The target was a ferredoxin from the Bacteroidota/Chlorobiota group, with the sequence: MAYIVAEPCVGCTFTDCVEVCPVDCFYVGPNFIVIHPDECIDCNACVPVCPVEAIYPEDELPEKWAHYAEWNAYLAPRWQALGHNLIEKRPESPPATDLSCAERPRSETDILTWEDDVQDEPGT

The starting binder was a nanobody (VHH), with the sequence: QLQLVESGGGLVQAGGSMRLSCAASGSIIDYVMGWHRQAPGKQRELVAAIGKGTTVYDDSVKGRFTISRDNTKNTVYLQMNSLKVEDTAVYYCARHEKGRRGWDYWGQGTQVTVSS

Predicted structure:
Amino acid sequence: MAYIVAEPCVGCTFTDCVEVCPVDCFYVGPNFIVIHPDECIDCNACVPVCPVEAIYPEDELPEKWAHYAEWNAYLAPRWQALGHNLIEKRPESPPATDLSCAERPRSETDILTWEDDVQDEPGT
Amino acid sequence: QLQLVESGGGLVQAGGSMRLSCAASGSIIDYVMGWHRQAPGKQRELVAAIGKGTTVYDDSVKGRFTISRDNTKNTVYLQMNSLKVEDTAVYYCARHEKGRRGWDYWGQGTQVTVSS
Repeated sequence: MAYIVAEPCVGCTFTDCVEVCPVDCFYVGPNFIVIHPDECIDCNACVPVCPVEAIYPEDELPEKWAHYAEWNAYLAPRWQALGHNLIEKRPESPPATDLSCAERPRSETDILTWEDDVQDEPGT
Repeated sequence: QLQLVESGGGLVQAGGSMRLSCAASGSIIDYVMGWHRQAPGKQRELVAAIGKGTTVYDDSVKGRFTISRDNTKNTVYLQMNSLKVEDTAVYYCARHEKGRRGWDYWGQGTQVTVSS
């Protein structure tokens, strides 16, 4: 079973999830975080610590966010190859009590990559 | 080839305590170690895992079970307090190598039986 980081994380990147991951399977982009589906051990520890409830087991992932499963699987190995394994909370991330990042319009949910021209949709 | 040997299981009354040990035949310092359990007729499930500075627990055991490790003895422990009949299972020790899929070595298991 895979765990999926979904749309609420885009533009927030609290990184609280990273601190509780025993296997360090999180990989970070400029405005998003992904779970490597092959490295995850299915412990569920990251789900309750996310301030914006962005992380779901695959079988509980809302249908409207089904495409994030493909984004996590696609981006994780690419960000891994670039050396973006995140193993501790980033100091620049907001505190868990500051949810202002989640109040932005839905039209601002584009996932950024470390190179703009490599931002691909699954299946393209 | 790494070997993992669990010990410390047995029969205990509900509300009691028990400590499991998992002795490894080689170094575990760079690995994530986990305790899993399998109750009769159920799938094996992760109970607790311990990495270099991080521990995780299944919700059903939080506050009752504590995973720990002694890297100089290559041993992992599971302290189980306030045991319930639902904790009855075969308990397995396993190893996870960071960056790899799943658990690559498993012990043969130790039976824990909690009587009411």

The site lay mostly in the target's loops. It combined a nonpolar group (Pro22, Val23, Ile41, Cys43 and Ala45) with the acidic Asp24, Asp38 and Glu39, and also took in Cys21, Asn85 and Ile87. Helices contributed Val18, Glu19, Val20 and Gln80, and a strand contributed Tyr27. Residues are numbered sequentially along each chain, not by an antibody scheme. Every structure and every effect on binding described here was computed, not measured. Each step made one change to the best design so far, initially the starting nanobody, which could not be placed on the target with confidence.

The first step, Val32→Ile in CDR1, ranked lower than the starting design. Isoleucine keeps the branched, nonpolar character of valine and adds one carbon. Neither version had a reliable pose, so a lack of room for that carbon was only a possible explanation.

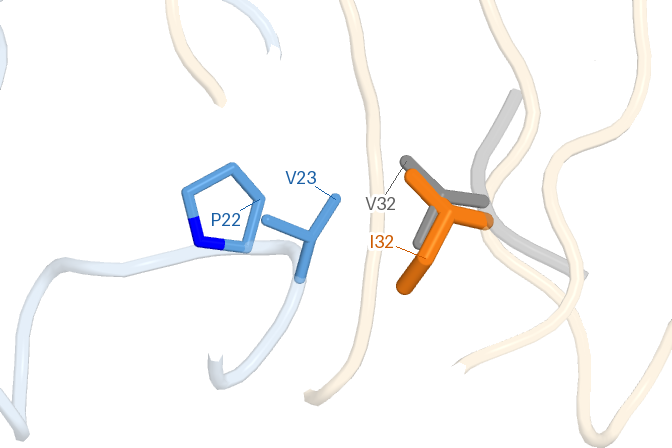
Val32→Ile, with the old side chain in gray, the new one in orange, and target residues Pro22 and Val23 in blue. Dashes in these pictures mark polar contacts in a single prediction; some don't hold up in repeat predictions, and the text doesn't count them.

In CDR2, Val56→Gly also lowered the ranking. Glycine removes the side chain and frees the backbone, and either effect could have mattered, but the binder's position was too uncertain to identify a lost contact.

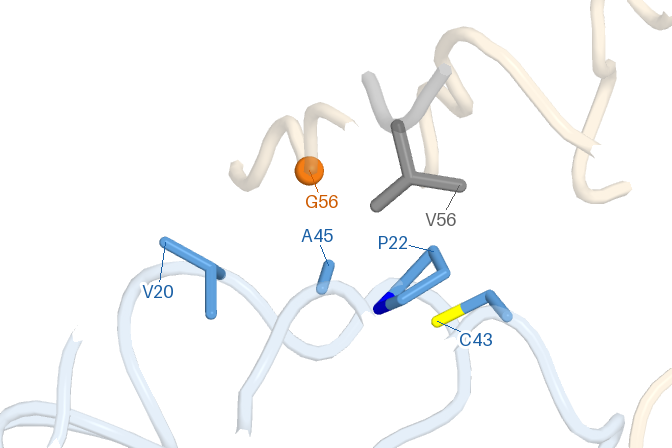
Val56→Gly, shown with target residues Val20, Pro22, Cys43 and Ala45.

Thr54→His, in the same loop, ranked below the start. A small hydroxyl-bearing side chain gave way to a larger aromatic ring, with no dependable contacts before or after to account for the result.

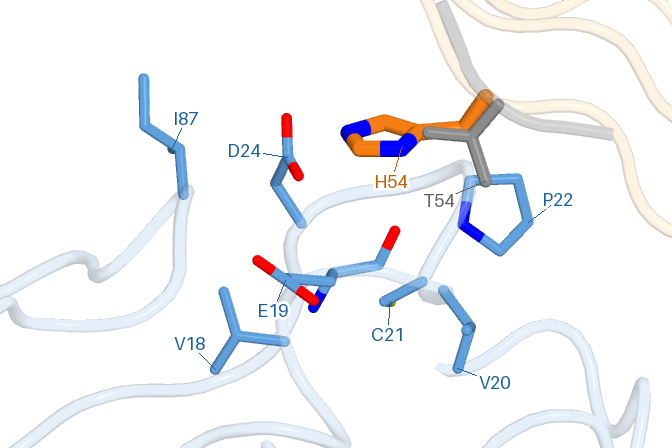
Thr54→His, with target residues Val18 to Pro22, Asp24 and Ile87.

Returning to position 56, Val56→Lys gave a lower-ranked design, again without a settled pose. Although the target is acidic overall, a positive charge brought no benefit here. Read alongside glycine, this suggested that the position preferred a nonpolar side chain.

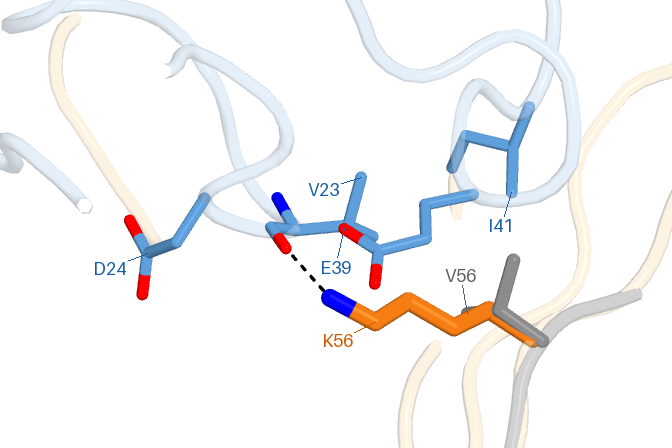
Val56→Lys, with the old binder laid onto the new pose and target residues Val23, Asp24, Glu39 and Ile41 drawn.

The next step, His96→Ser in CDR3, fell below the starting design. Serine can still form hydrogen bonds but lacks the reach and flat surface of histidine. The modelled complexes were too doubtful to show whether either property was missed.

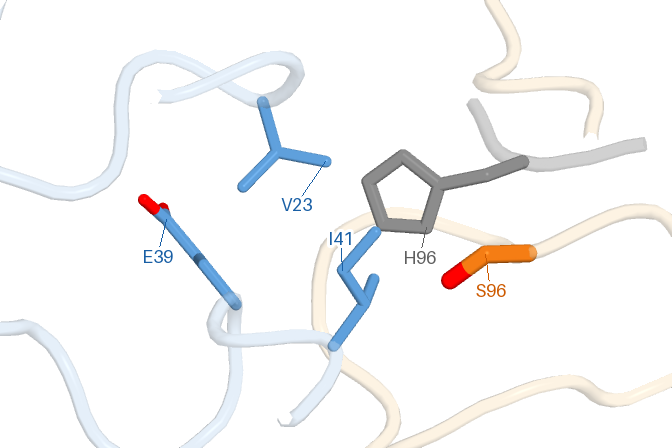
His96→Ser, shown with Val23, Glu39 and Ile41 of the target.

Val32→Leu ranked lower as well, and the binder's placement remained unresolved. Leucine is the same size as isoleucine but branches farther from the backbone, so the two results together pointed tentatively to extra bulk as the difficulty.

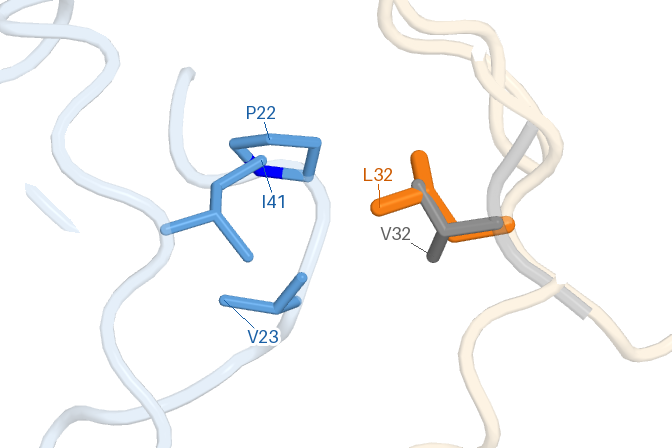
Val32→Leu, with target residues Pro22, Val23 and Ile41.

With Arg101→Tyr in CDR3, the ranking dropped. The change both removed a positive charge and introduced a rigid ring, and no trustworthy contacts were available to distinguish these effects.

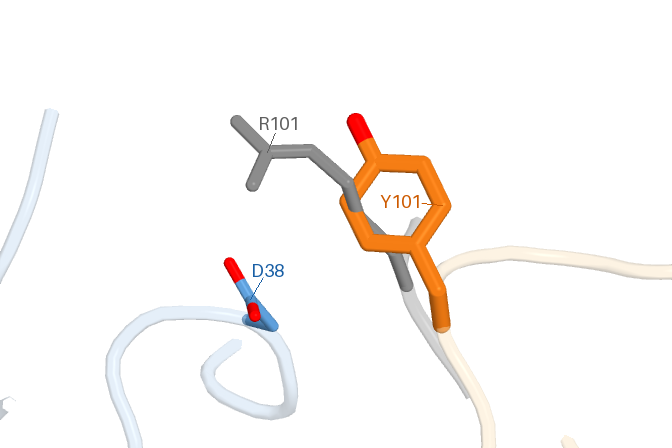
Arg101→Tyr, shown with target residue Asp38.

Ala49→Gly, at the beginning of CDR2, came out lower than the start. Losing the methyl group may have loosened the support for this loop, although neither design was positioned well enough to reveal any consequence at the interface.

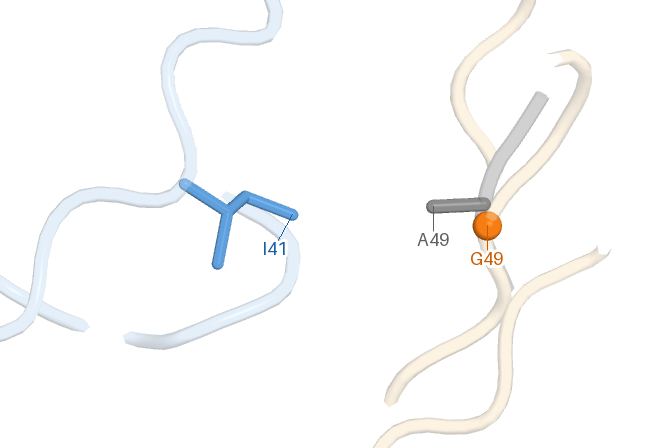
Ala49→Gly, shown with target residue Ile41.

The design carrying His96→Met ranked lower and likewise lacked a reliable pose. Neither a small polar residue nor a flexible nonpolar one had matched histidine, which hinted that its ring shape or its hydrogen-bonding geometry was useful.

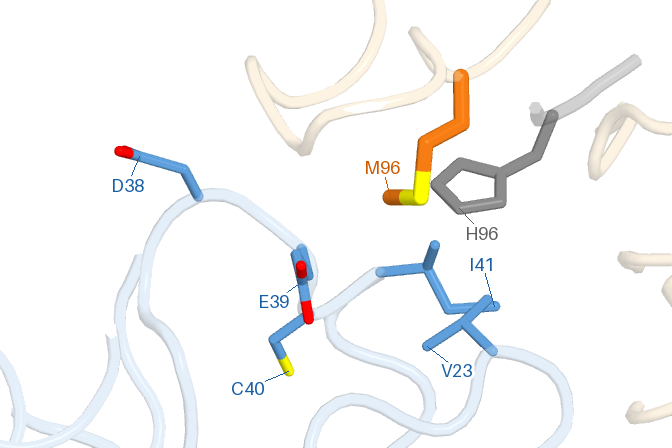
His96→Met, with target residues Val23 and Asp38 to Ile41.

Val56→Leu placed below the starting design, with no firm contacts to explain why. Because leucine is also nonpolar, hydrophobicity alone seemed insufficient. A preference for the compact, branched shape of valine would fit the glycine, lysine and leucine results alike.

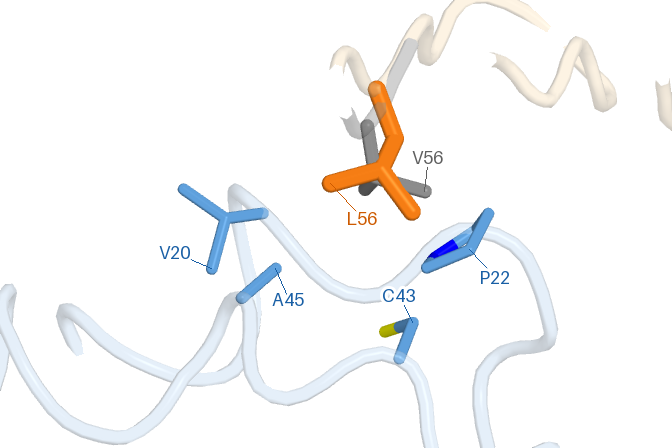
Val56→Leu, with Val20, Pro22, Cys43 and Ala45 of the target.

Lys98→Met in CDR3 left the ranking essentially unchanged. Methionine retains a long, flexible chain without the charge, so that charge appeared to matter little while the binder had no defined pose. None of the changes up to this point was kept.

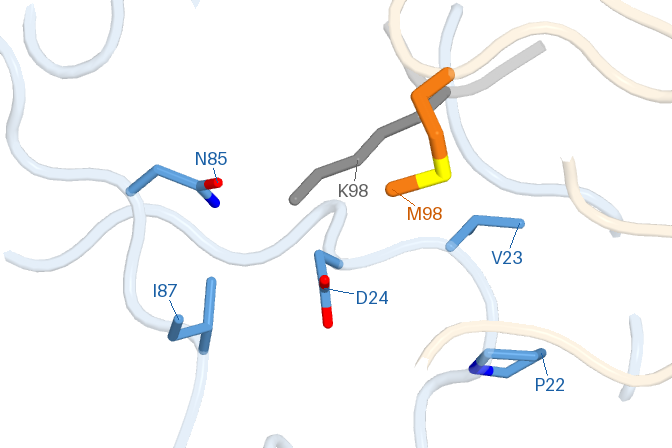
Lys98→Met, with target residues Pro22, Val23, Asp24, Asn85 and Ile87.

At the neighbouring position, Gly99→His ranked far higher and became the best design so far. With glycine the binder's placement had been uncertain, whereas it now adopted a confident pose. His99 lay against target Asp24 and Glu39 and formed hydrogen bonds with Tyr27 and Glu39. An imidazole ring offers both a packing surface and nitrogens that can donate or accept hydrogen bonds, a combination that plausibly anchored CDR3 to this polar, acidic patch. Replacing glycine may also have stiffened the loop.

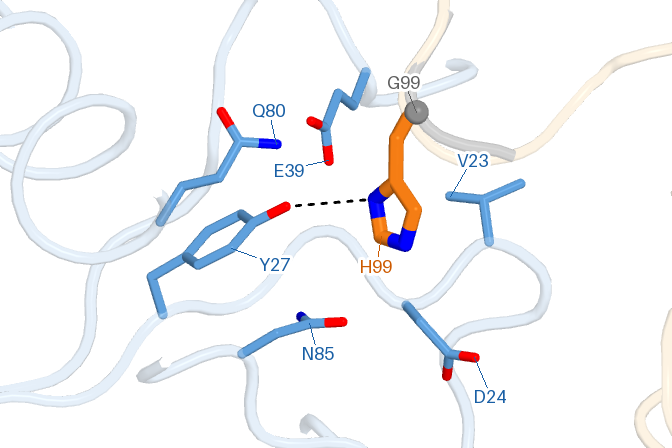
Gly99→His, with target residues including Asp24, Tyr27 and Glu39.

Added to that design, Gly53→Lys in CDR2 raised the ranking and was carried forward. The glycine had made no consistent contact with the target. Lys53 formed a salt bridge with target Asp24 and hydrogen bonds to the backbone of Val18, Cys21 and Ile87. Lysine carries an ammonium group at the end of a long chain, and the gain probably came from delivering this charged donor to a cluster of carbonyl and carboxylate oxygens.

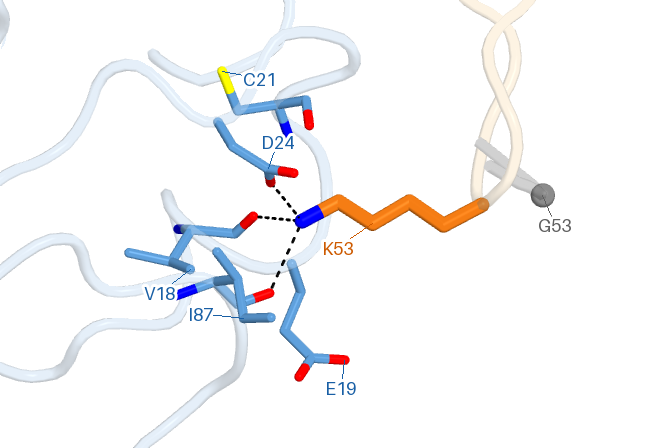
Gly53→Lys, with target residues Val18, Glu19, Cys21, Asp24 and Ile87.

Arg100→Glu in CDR3 ranked far lower than the best design so far. The arginine had only grazed target Asp38 and Glu39, and the glutamate made no lasting contact, but the surrounding interface shifted. Binder Lys98 lost its packing against Val23 and its salt bridge with Asp24, and His99 no longer rested on Asp24. New hydrogen bonds from binder His96 and Lys98 to the target backbone at Glu39 and Asp24, respectively, did not compensate, nor did contact between framework Leu46 and target Ile41. A likely reading was that the acidic surface repelled the new negative charge and displaced the loop.

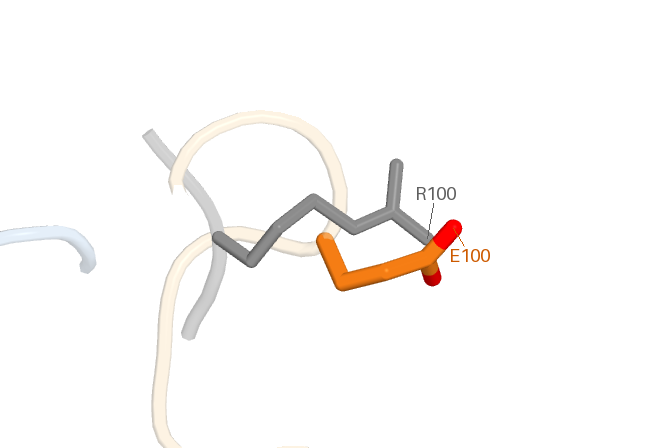
Arg100→Glu, with no target residue near enough to be drawn.

Gly102→Asp, two residues along, also sent the ranking far down. The glycine had been in marginal contact with target Asp38, while the aspartate found no stable partner. Binder Leu46 gained contact with target Ile41, and His99 a hydrogen bond to Asn85. In CDR2, however, Lys53 lost its bond to the backbone of target Cys21, and Thr54 came away from Pro22. Charge repulsion or the loss of glycine's backbone freedom may have tilted the binder, and this step could not separate the two.

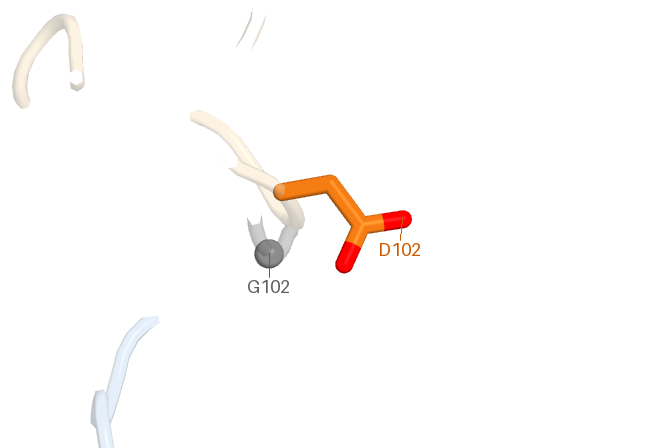
Gly102→Asp, with no target residue within drawing distance.

Gly51→Ser in CDR2 ranked higher and was retained alongside His99 and Lys53. Where glycine had offered no regular contact, serine packed against target Pro22 and formed a hydrogen bond to its backbone. Binder Lys53 additionally came to lie against target Glu19. Proline has no backbone NH, but its carbonyl can accept a hydrogen bond, so a short hydroxyl-bearing side chain seemed well suited to reach it without crowding the ring.

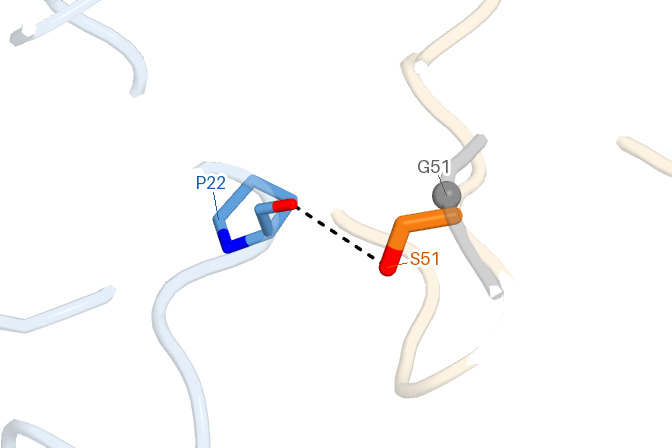
Gly51→Ser, shown with target residue Pro22.

Arg101→Glu ranked about level with this design and was not adopted. The arginine had packed against target Asp38 and formed a salt bridge with it. Glutamate preserved the packing but set two negative charges close together, while binder His99 gained a hydrogen bond to target Asn85. These contacts did not readily explain so neutral a result. The salt bridge appeared dispensable, and the earlier drop with tyrosine may have reflected its ring or the different design in which it was tried.

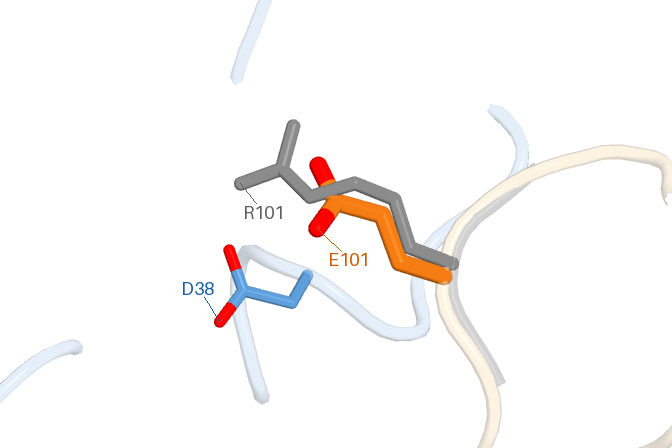
Arg101→Glu, shown with target residue Asp38.

Trp103→Leu in CDR3 produced a far lower ranking. Tryptophan had packed against target Ile41, a contact that the smaller leucine did not maintain, although binder Leu46 now met that residue. Binder His96 and Lys98 both lost their packing against Val23, and Lys98 exchanged its salt bridge with Asp24 for hydrogen bonds to the backbone of Val23 and Asp24. The broad indole ring probably both covered nonpolar surface and held the rest of the loop in place.

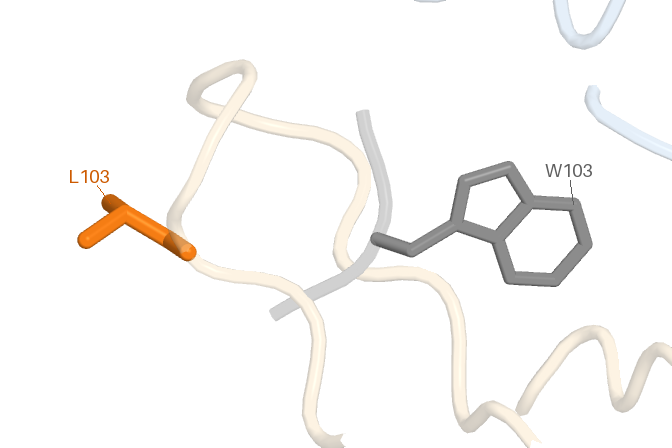
Trp103→Leu, with the old binder laid onto the new pose and no target residue close enough to be drawn.

In CDR1, Val32→Tyr ranked far below the best design so far. Valine had sat against target Val23, and with tyrosine the binder could no longer be placed reliably. Isoleucine, leucine and tyrosine are all larger than valine and all ranked lower, consistent with a tight space at this position.

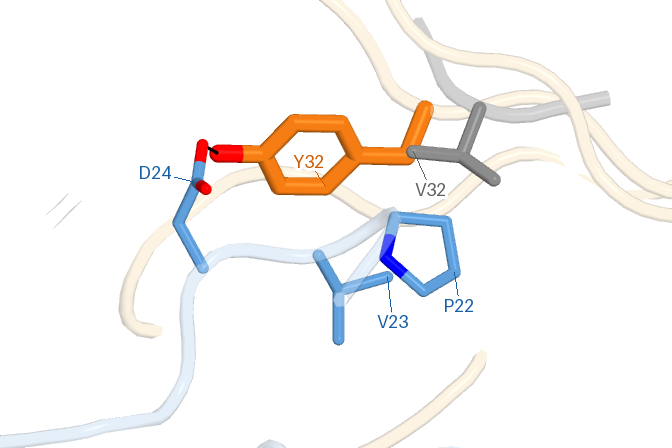
Val32→Tyr, with target residues Pro22, Val23 and Asp24.

The best design overall combined Gly51→Ser, Gly53→Lys and Gly99→His. It ranked far higher than the start and had a confidently predicted interface. Its sequence was: QLQLVESGGGLVQAGGSMRLSCAASGSIIDYVMGWHRQAPGKQRELVAAISKKTTVYDDSVKGRFTISRDNTKNTVYLQMNSLKVEDTAVYYCARHEKHRRGWDYWGQGTQVTVSS

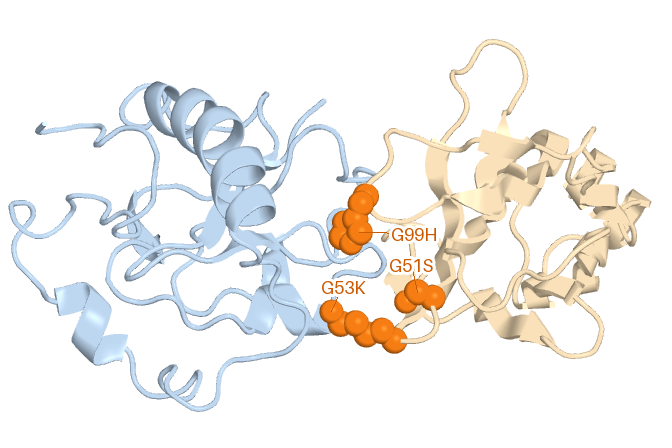
The whole final complex, with the target in pale blue, the binder in pale orange, and the side chains that differ from the start as orange spheres.

Taken together, the predictions favored a binder that covered the target's nonpolar patch while supplying hydrogen-bond donors to the acidic groups and backbone around it. The largest gain in predicted binding came from histidine at binder position 99, which engaged target Asp24, Tyr27 and Glu39. A long, positive side chain at 53 reached Asp24 and nearby backbone, and a small hydroxyl-bearing one at 51 met Pro22. For packing, the preferred binder residues were compact valines at 32 (against Val23) and 56 (against Pro22, Cys43 and Ala45), threonine at 54 (against Pro22), histidine at 96 (against Val23 and Ile41) and the large tryptophan at 103 (against Ile41). Framework Leu46, never varied, lay against target Cys43.

The predictions disfavored extra bulk at binder positions 32 and 54, each replacement tried at 56 and 96, glycine at 49, tyrosine at 101 and the smaller leucine at 103. Acidic residues at 100 and 102 were especially costly, even though the original residues made little direct contact. Charge nevertheless had to be judged position by position, since reversing it at 101 made little difference, as did removing it at 98 in the starting design.